Q: What is the target, and where does the antibody Fv sit on it?

A: It is a response regulator receiver domain-containing protein from Rhodospirillales. The site combines a largely hydrophobic helical surface with neighbouring loops and charged side chains.

Q: Here are the sequences, numbered sequentially along each chain rather than by an antibody scheme.

Target: MNVLIVEDEPLIAASVEDALSGAGINTRSAANAAEALALAERTRFDLALLDVRLGYGESGLMLAEMLLESHAVPTLLLTGLSELPDHVGSFVLGVLHKPFSGADVVAAVHAVRRVVAGQAVEQQPLNLTFYGGRRRDQQDVPAFMALA

Starting Fv: VH: DVQLQESGPSLVKPSQTLSLTCSVTGDSFSLLVISWIRKFPGNRLEYMGYVDDEDKTNYNPSLKSRISITRDTSKNQYYLDLNSVTTEDTATYYCANGFDPYWGQGTLVTVSA VL: DIVLTQSPATLSVTPGNSVSLSCRASQSVNLALHWYQQKSHESPRLLIKYASYRNSGIPSRFRGRGRGTRFRLSINSVETEDFGMYFCQQSDELPPTFGGGTKLEIK

Computed backbone of the complex, before any changes:
Amino acid sequence: MNVLIVEDEPLIAASVEDALSGAGINTRSAANAAEALALAERTRFDLALLDVRLGYGESGLMLAEMLLESHAVPTLLLTGLSELPDHVGSFVLGVLHKPFSGADVVAAVHAVRRVVAGQAVEQQPLNLTFYGGRRRDQQDVPAFMALA
Amino acid sequence: DVQLQESGPSLVKPSQTLSLTCSVTGDSFSLLVISWIRKFPGNRLEYMGYVDDEDKTNYNPSLKSRISITRDTSKNQYYLDLNSVTTEDTATYYCANGFDPYWGQGTLVTVSA
Amino acid sequence: DIVLTQSPATLSVTPGNSVSLSCRASQSVNLALHWYQQKSHESPRLLIKYASYRNSGIPSRFRGRGRGTRFRLSINSVETEDFGMYFCQQSDELPPTFGGGTKLEIK
Repeated sequence: MNVLIVEDEPLIAASVEDALSGAGINTRSAANAAEALALAERTRFDLALLDVRLGYGESGLMLAEMLLESHAVPTLLLTGLSELPDHVGSFVLGVLHKPFSGADVVAAVHAVRRVVAGQAVEQQPLNLTFYGGRRRDQQDVPAFMALA
Repeated sequence: DVQLQESGPSLVKPSQTLSLTCSVTGDSFSLLVISWIRKFPGNRLEYMGYVDDEDKTNYNPSLKSRISITRDTSKNQYYLDLNSVTTEDTATYYCANGFDPYWGQGTLVTVSA
Repeated sequence: DIVLTQSPATLSVTPGNSVSLSCRASQSVNLALHWYQQKSHESPRLLIKYASYRNSGIPSRFRGRGRGTRFRLSINSVETEDFGMYFCQQSDELPPTFGGGTKLEIK
């Protein structure tokens, strides 16, 4: 499983890399949208972890949409924001809310792996939310996953 | 979808402060960055600066001593102040949302005695 | 500041023909190069983001390519509504800068 990490803060990016690498998950990191797109042109990724706020006023939301539409890379957002626009669920799997631990990131990636495979997710971090359905009672996927 | 509309005076005298307002309507709560761009006679575009959702600003160094970009989230308005204007500041002024496709319609400001 | 040089300054074309516009950056901007169209009496409209990614609602006759310092915008089978100004813009380094523009006009 190859995971793209898009985070402009080097220490946060390194922390996420260390946690995922320690769990046997391959990662590549980008500090901005241009680097992320350049990597996606050369390497197949199964998932992107994007900070909603990128440097220089860049939005992780726009990047998430481009990664899905042009590279078929689904996205989990990393954010401290309490609310995002309703339409975000049309191109983003879900949100892992800050603050999160390395264990939270690993658990979120495993939960995404099961959702994409159409499998039950019996446990997930409390700060992880999937769009398109409820995780507690049903195995719903976001609408764009149902079309894929 | 958001709409951006610039407003303010169309004529300003040299040495005065140019003050413009960008009013934002629509589905704007995910908008994190509002930028100001100006277009001079002769079609040259210049990025002036931005303010983000945390009130962080970044200004073009060529304007840094004269520019201020602020916001009022209760009114969904963003403000440009450009001090000590000269005739070289005559331009059409636009507000825009970051890399979003939405620019305002622009407002022509003439600096003339 | 990163200087963007657009060429040619003016292109005259008969509708139905294809054109290509150039933008050269004074240093690498990786993929952080965007294309705007501005018609008379209108605000700029984003056509292509990050060198090659068409913005939503942009017709497929518009194609961008390039990386680093050399970029091109192609318009296959130019239509009458395509006439106007075209600008490239970089977002790799602050402040963002624009090219001088290419005017596309009817021959």

How is each step judged?

A: Each is compared with the parent, the best design so far. All structures, and all verdicts on stronger, weaker or unchanged binding, are computed rather than measured.

Q: What does histidine in place of light-chain Asp92 do?

A: It is expected to help, and it is kept. The CDR-L3 aspartate only grazes target Tyr56, and histidine has no stable contact, although heavy-chain Leu31 now meets target Arg53. The contacts offer no clear explanation.

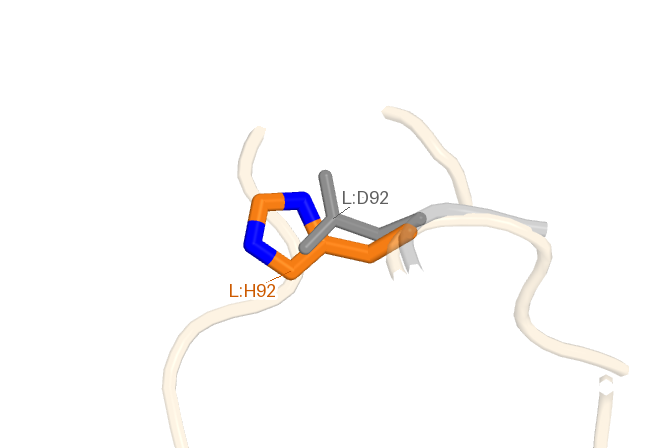
Histidine (orange) in place of light-chain Asp92 (gray), with target residues, blue in other close-ups, too distant to appear. These views use one predicted model apiece and draw its polar contacts as dashes; the text counts only contacts that most of the models share.

Q: And phenylalanine in place of heavy-chain Tyr50, with arginine in place of heavy-chain Gly98?

A: The pair is expected to help, and both enter the parent. Either ring at position 50 rests against target Tyr56. In CDR-H3, arginine hydrogen-bonds to that tyrosine's backbone, where glycine offered nothing steady. That may explain the gain, but neither swap is isolated.

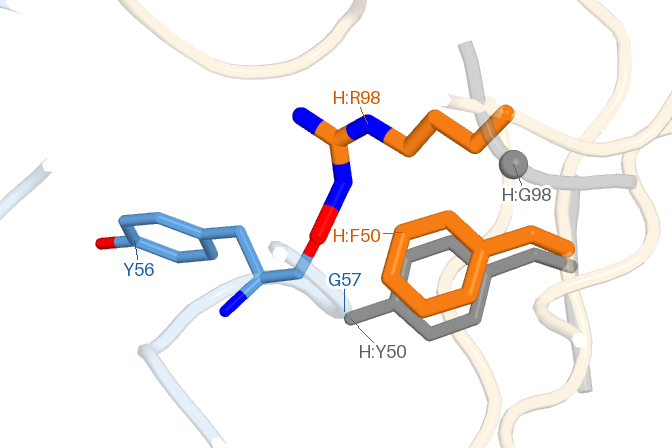
Phenylalanine and arginine in place of heavy-chain Tyr50 and Gly98, beside target Tyr56 and Gly57.

Q: What about serine in place of light-chain Leu31 and glutamine in place of light-chain Tyr53?

A: These are expected to hurt badly, so the parent stays. Its leucine covers target Leu37 and Ala38, while its tyrosine lies against target Leu37, Met66 and Ser70 and hydrogen-bonds to Glu41 and His71. The variant cannot be placed reliably, so lost hydrophobic cover is only a plausible cause.

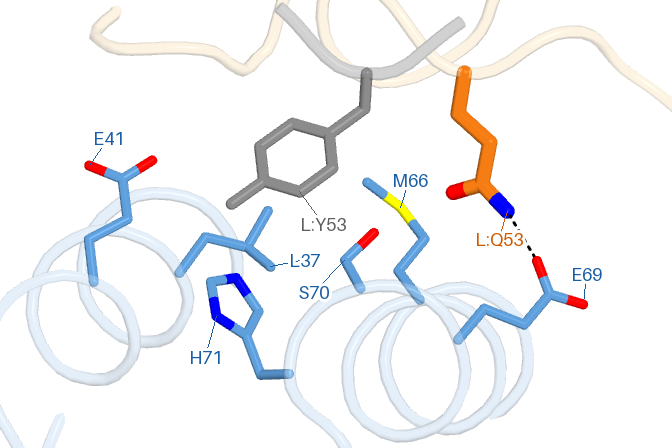
Glutamine in place of light-chain Tyr53, with target Leu37, Glu41, Met66 and His71.

Q: How about histidine in place of light-chain Ser52 and phenylalanine in place of light-chain Tyr53?

A: This step is expected to hurt greatly and is dropped. Position 52 just brushes target Glu41 either way. Phenylalanine preserves the packing but loses the hydrogen bonds to target Glu41 and His71. The hydroxyl probably matters, though histidine may share the blame.

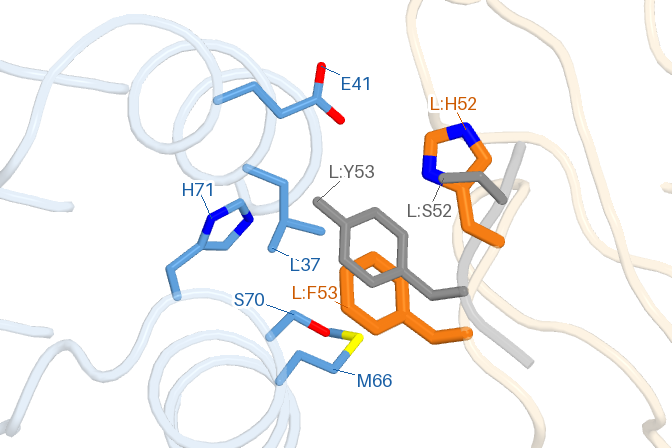
Histidine and phenylalanine in place of light-chain Ser52 and Tyr53, near target Leu37, Glu41 and His71.

Q: What follows from tyrosine in place of light-chain Asn30?

A: It is expected to hurt severely, so asparagine remains. Asparagine skims target Ala34, Glu35 and Ala38, whereas tyrosine finds no lasting contact. The ring may fit poorly beside this helix, but the contacts do not explain so large a loss.

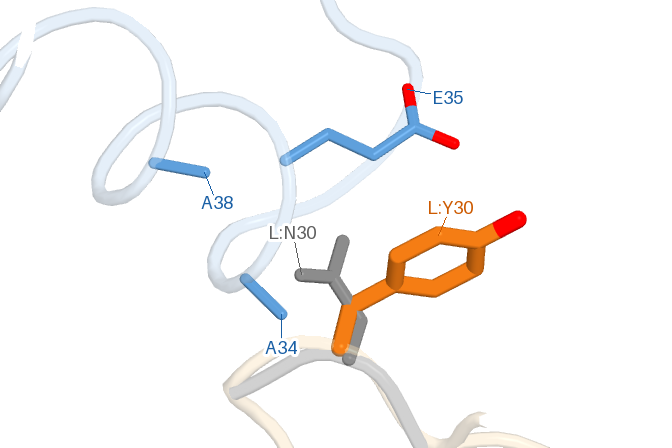
Tyrosine in place of light-chain Asn30, near target Ala34, Glu35 and Ala38.

Q: And leucine in place of heavy-chain Phe99, with phenylalanine in place of light-chain Pro96?

A: Together they are expected to help, and both carry forward. Leucine still touches target Met62 but gives up Glu58. The new phenylalanine reaches target Tyr56, which proline did not engage. Enclosing that ring more fully may be the benefit, though the swaps cannot be separated.

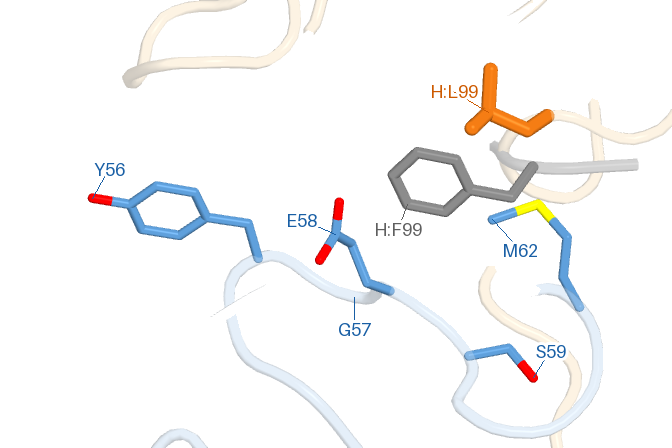
Leucine in place of heavy-chain Phe99, with target Tyr56, Glu58 and Met62.

Q: What happens with isoleucine in place of light-chain Tyr50?

A: That is expected to hurt a great deal, and tyrosine stays. Isoleucine retains target Ala34, Leu37 and Met66 but loses Ala33, Met62 and the hydrogen bond to Glu58. Light-chain Leu31 also loses target Leu37. A short branched side chain seems unable to span this patch.

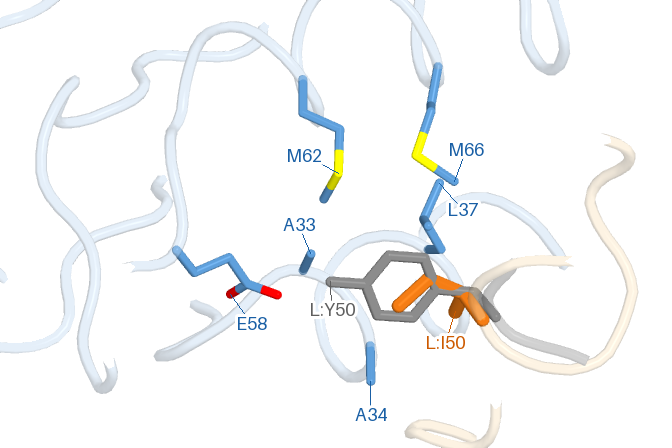
Isoleucine in place of light-chain Tyr50, facing target Ala33, Leu37, Glu58 and Met62.

Q: How do aspartate in place of heavy-chain Glu54 and arginine in place of light-chain Leu31 fare?

A: They are expected to hurt, and neither is kept. The shorter aspartate touches target Arg53 without glutamate's salt bridge. The new arginine pairs with target Glu41 but leaves Leu37. That bridge apparently fails to repay the losses.

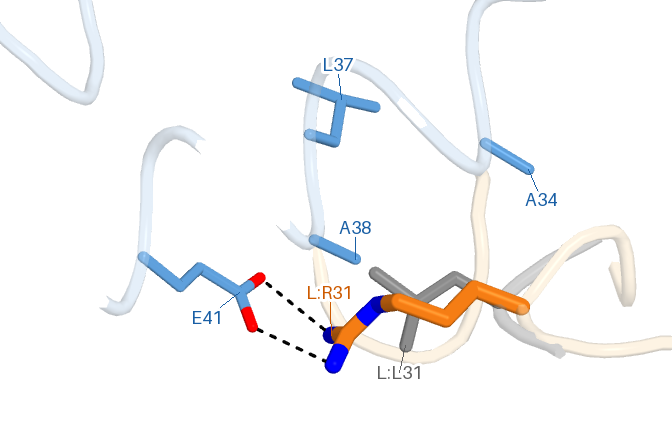
Arginine in place of light-chain Leu31, with target Leu37, Ala38 and Glu41.

Q: What about aspartate in place of both heavy-chain Arg98 and light-chain His92?

A: This is expected to hurt, so the parent stands. Its arginine now forms a salt bridge with target Glu58 alongside the Tyr56 backbone bond. Aspartate bonds to the backbone of target Ser59 instead, and heavy-chain Leu99 loses target Met62. An acid probably suits this acidic spot poorly, but position 92, grazing target Tyr56 either way, also reverses an earlier gain.

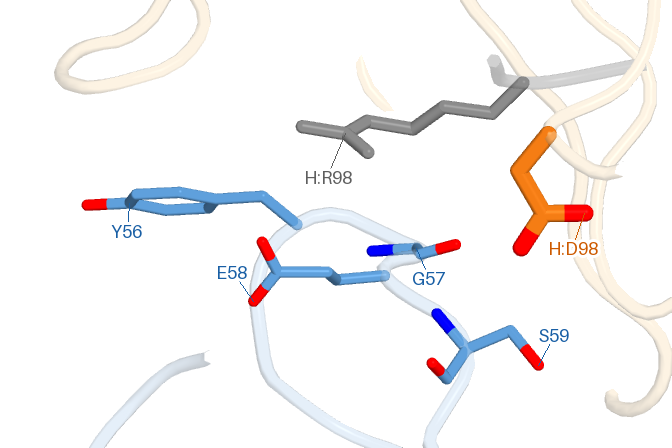
Aspartate in place of heavy-chain Arg98, near target Tyr56, Glu58 and Ser59.

Q: And arginine in place of light-chain Tyr53?

A: The swap is expected to hurt and is discarded. Arginine keeps target Leu37, Met66 and the His71 hydrogen bond, but loses Ser70 and the bond to Glu41, despite their opposite charges. Tyrosine's rigid ring seems to position its polar tip better.

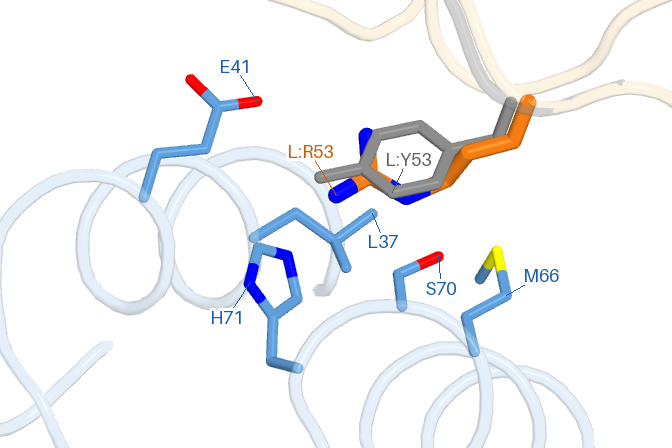
Arginine in place of light-chain Tyr53, beside target Glu41, Met66, Ser70 and His71.

Q: What do glycine in place of heavy-chain Leu31 and serine in place of heavy-chain Arg98 do?

A: Shrinking both is expected to hurt, leaving the parent intact. Glycine forfeits leucine's current contacts with target Val52, Leu61 and Leu81. Serine merely brushes target Gly57, without arginine's bonds to Tyr56 and Glu58. Either loss could be responsible.

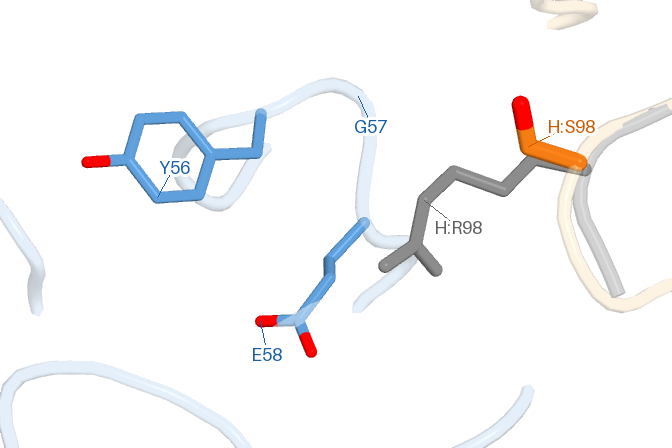
Serine in place of heavy-chain Arg98, with target Tyr56, Gly57 and Glu58.

Q: How about isoleucine in place of heavy-chain Phe29 and histidine in place of light-chain Leu31?

A: The combination is expected to hurt and is set aside. Isoleucine loses phenylalanine's contacts with target Leu61 and Pro85. Histidine trades target Leu37 for Ala34 and a hydrogen bond to Glu41, whose salt bridge with light-chain Arg67 disappears. As with arginine here, a polar contact may be poor compensation for uncovering Leu37.

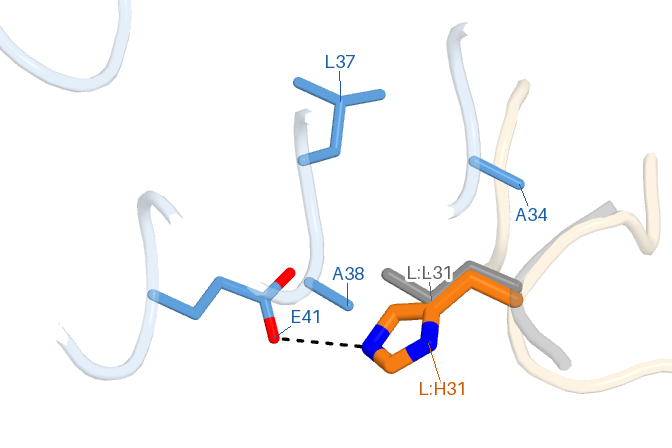
Histidine in place of light-chain Leu31, near target Ala34, Leu37 and Glu41.

Q: And valine in place of heavy-chain Phe29, with tryptophan in place of light-chain Tyr50?

A: Those are expected to hurt, so neither carries forward. Valine loses target Leu61 and Pro85. Tryptophan covers the same residues as tyrosine, minus the hydrogen bond to target Glu58. Its bulk might fit less well, but this step cannot settle the cause.

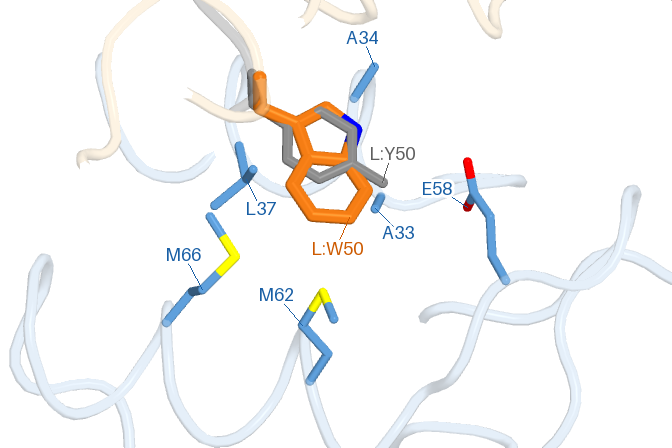
Tryptophan in place of light-chain Tyr50, against target Leu37, Glu58, Met62 and Met66.

Q: What does proline in place of heavy-chain Phe29 do?

A: It is expected to make little difference, and the parent stays. The contacts with target Leu61 and Pro85 vanish, which suggests they are dispensable.

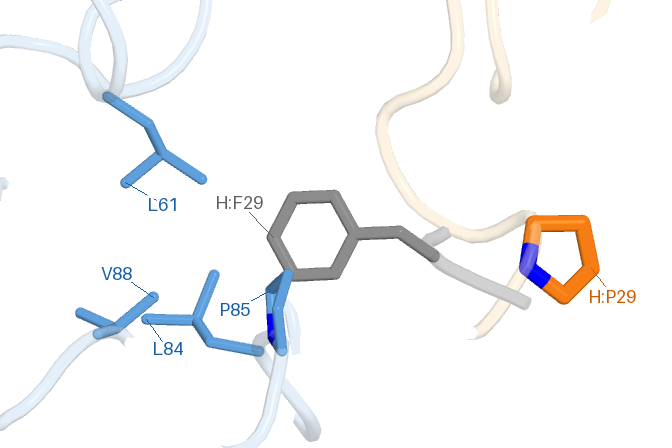
Proline in place of heavy-chain Phe29, with target Leu61 and Pro85.

Q: What about tyrosine in place of heavy-chain Phe50 and isoleucine in place of heavy-chain Leu99?

A: Predicted binding stays about level, so neither is adopted. Both rings lie against target Tyr56 and Gly57, while isoleucine shifts from target Met62 to Ser59. These positions appear to tolerate similar side chains.

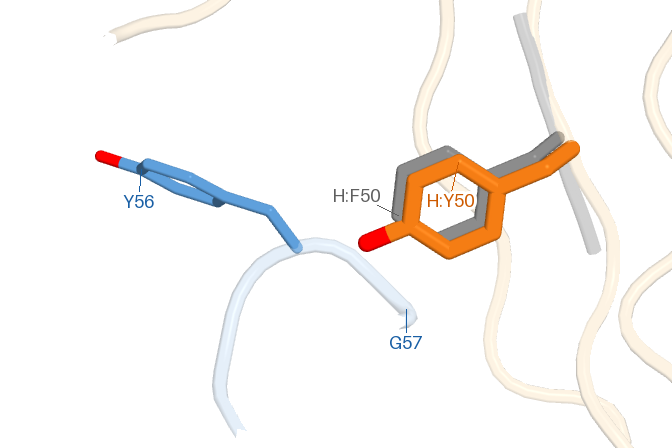
Tyrosine in place of heavy-chain Phe50, beside target Tyr56 and Gly57.

Q: And isoleucine in place of heavy-chain Phe29, with phenylalanine in place of light-chain Tyr50?

A: The pair is expected to be roughly neutral, and the parent remains. Isoleucine again loses target Leu61 and Pro85. Phenylalanine keeps tyrosine's packing without bonding to target Glu58. Given the isoleucine and tryptophan results at light-chain position 50, ring shape seems more important than the hydroxyl.

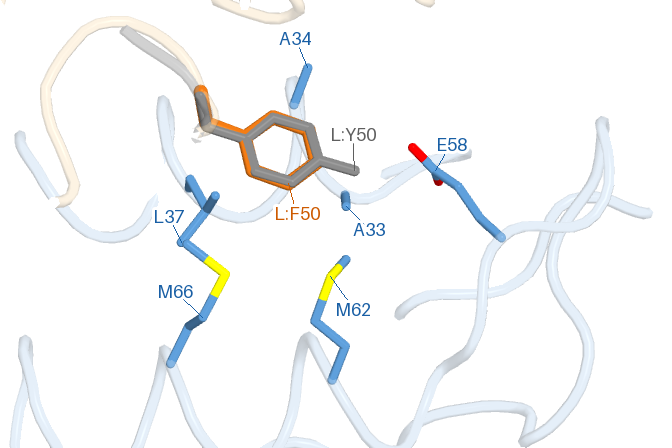
Phenylalanine in place of light-chain Tyr50, with target Leu37, Glu58, Met62 and Met66.

Q: How does tyrosine in place of heavy-chain Phe29 fare?

A: No real change is expected, and it is not kept. Tyrosine also lets go of target Leu61 and Pro85, again implying that they contribute little.

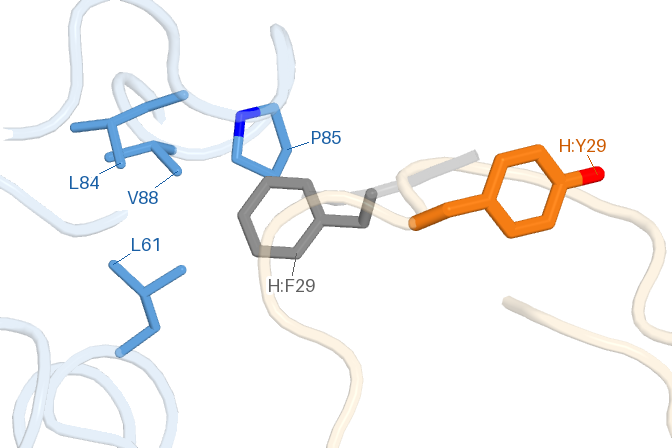
Tyrosine in place of heavy-chain Phe29, near target Leu61 and Pro85.

Q: Which design comes out best?

A: The one from the sixth step, predicted to bind far better than the start. It carries heavy-chain Phe50, Arg98 and Leu99, with light-chain His92 and Phe96.

Final Fv: VH: DVQLQESGPSLVKPSQTLSLTCSVTGDSFSLLVISWIRKFPGNRLEYMGFVDDEDKTNYNPSLKSRISITRDTSKNQYYLDLNSVTTEDTATYYCANRLDPYWGQGTLVTVSA VL: DIVLTQSPATLSVTPGNSVSLSCRASQSVNLALHWYQQKSHESPRLLIKYASYRNSGIPSRFRGRGRGTRFRLSINSVETEDFGMYFCQQSHELPFTFGGGTKLEIK

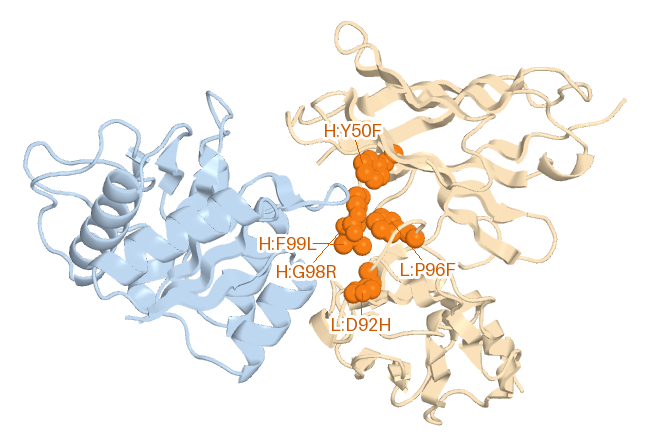
The final complex, with the target pale blue, the binder pale orange and changed side chains as orange spheres.

Q: What does this target want from a binder?

A: On the target's helices, around Leu37, Met62 and Met66, the predictions favor light-chain leucine at 31, tyrosine or phenylalanine at 50, and tyrosine at 53, whose hydroxyl reaches target Glu41 and His71. Around target Tyr56, they favor rings at heavy-chain 50 and light-chain 96, with an aliphatic residue nearby at heavy-chain 99. Heavy-chain Arg98 and Glu54 complement target Glu58 and Arg53, and light-chain 92 does better as histidine than aspartate.

Heavy-chain 29 looks tolerant. Though much of the evidence comes from paired swaps, the predictions argue against shortening those charged side chains and, in the light chain, against tyrosine at 30, polar residues at 31, isoleucine or tryptophan at 50, and replacing Tyr53.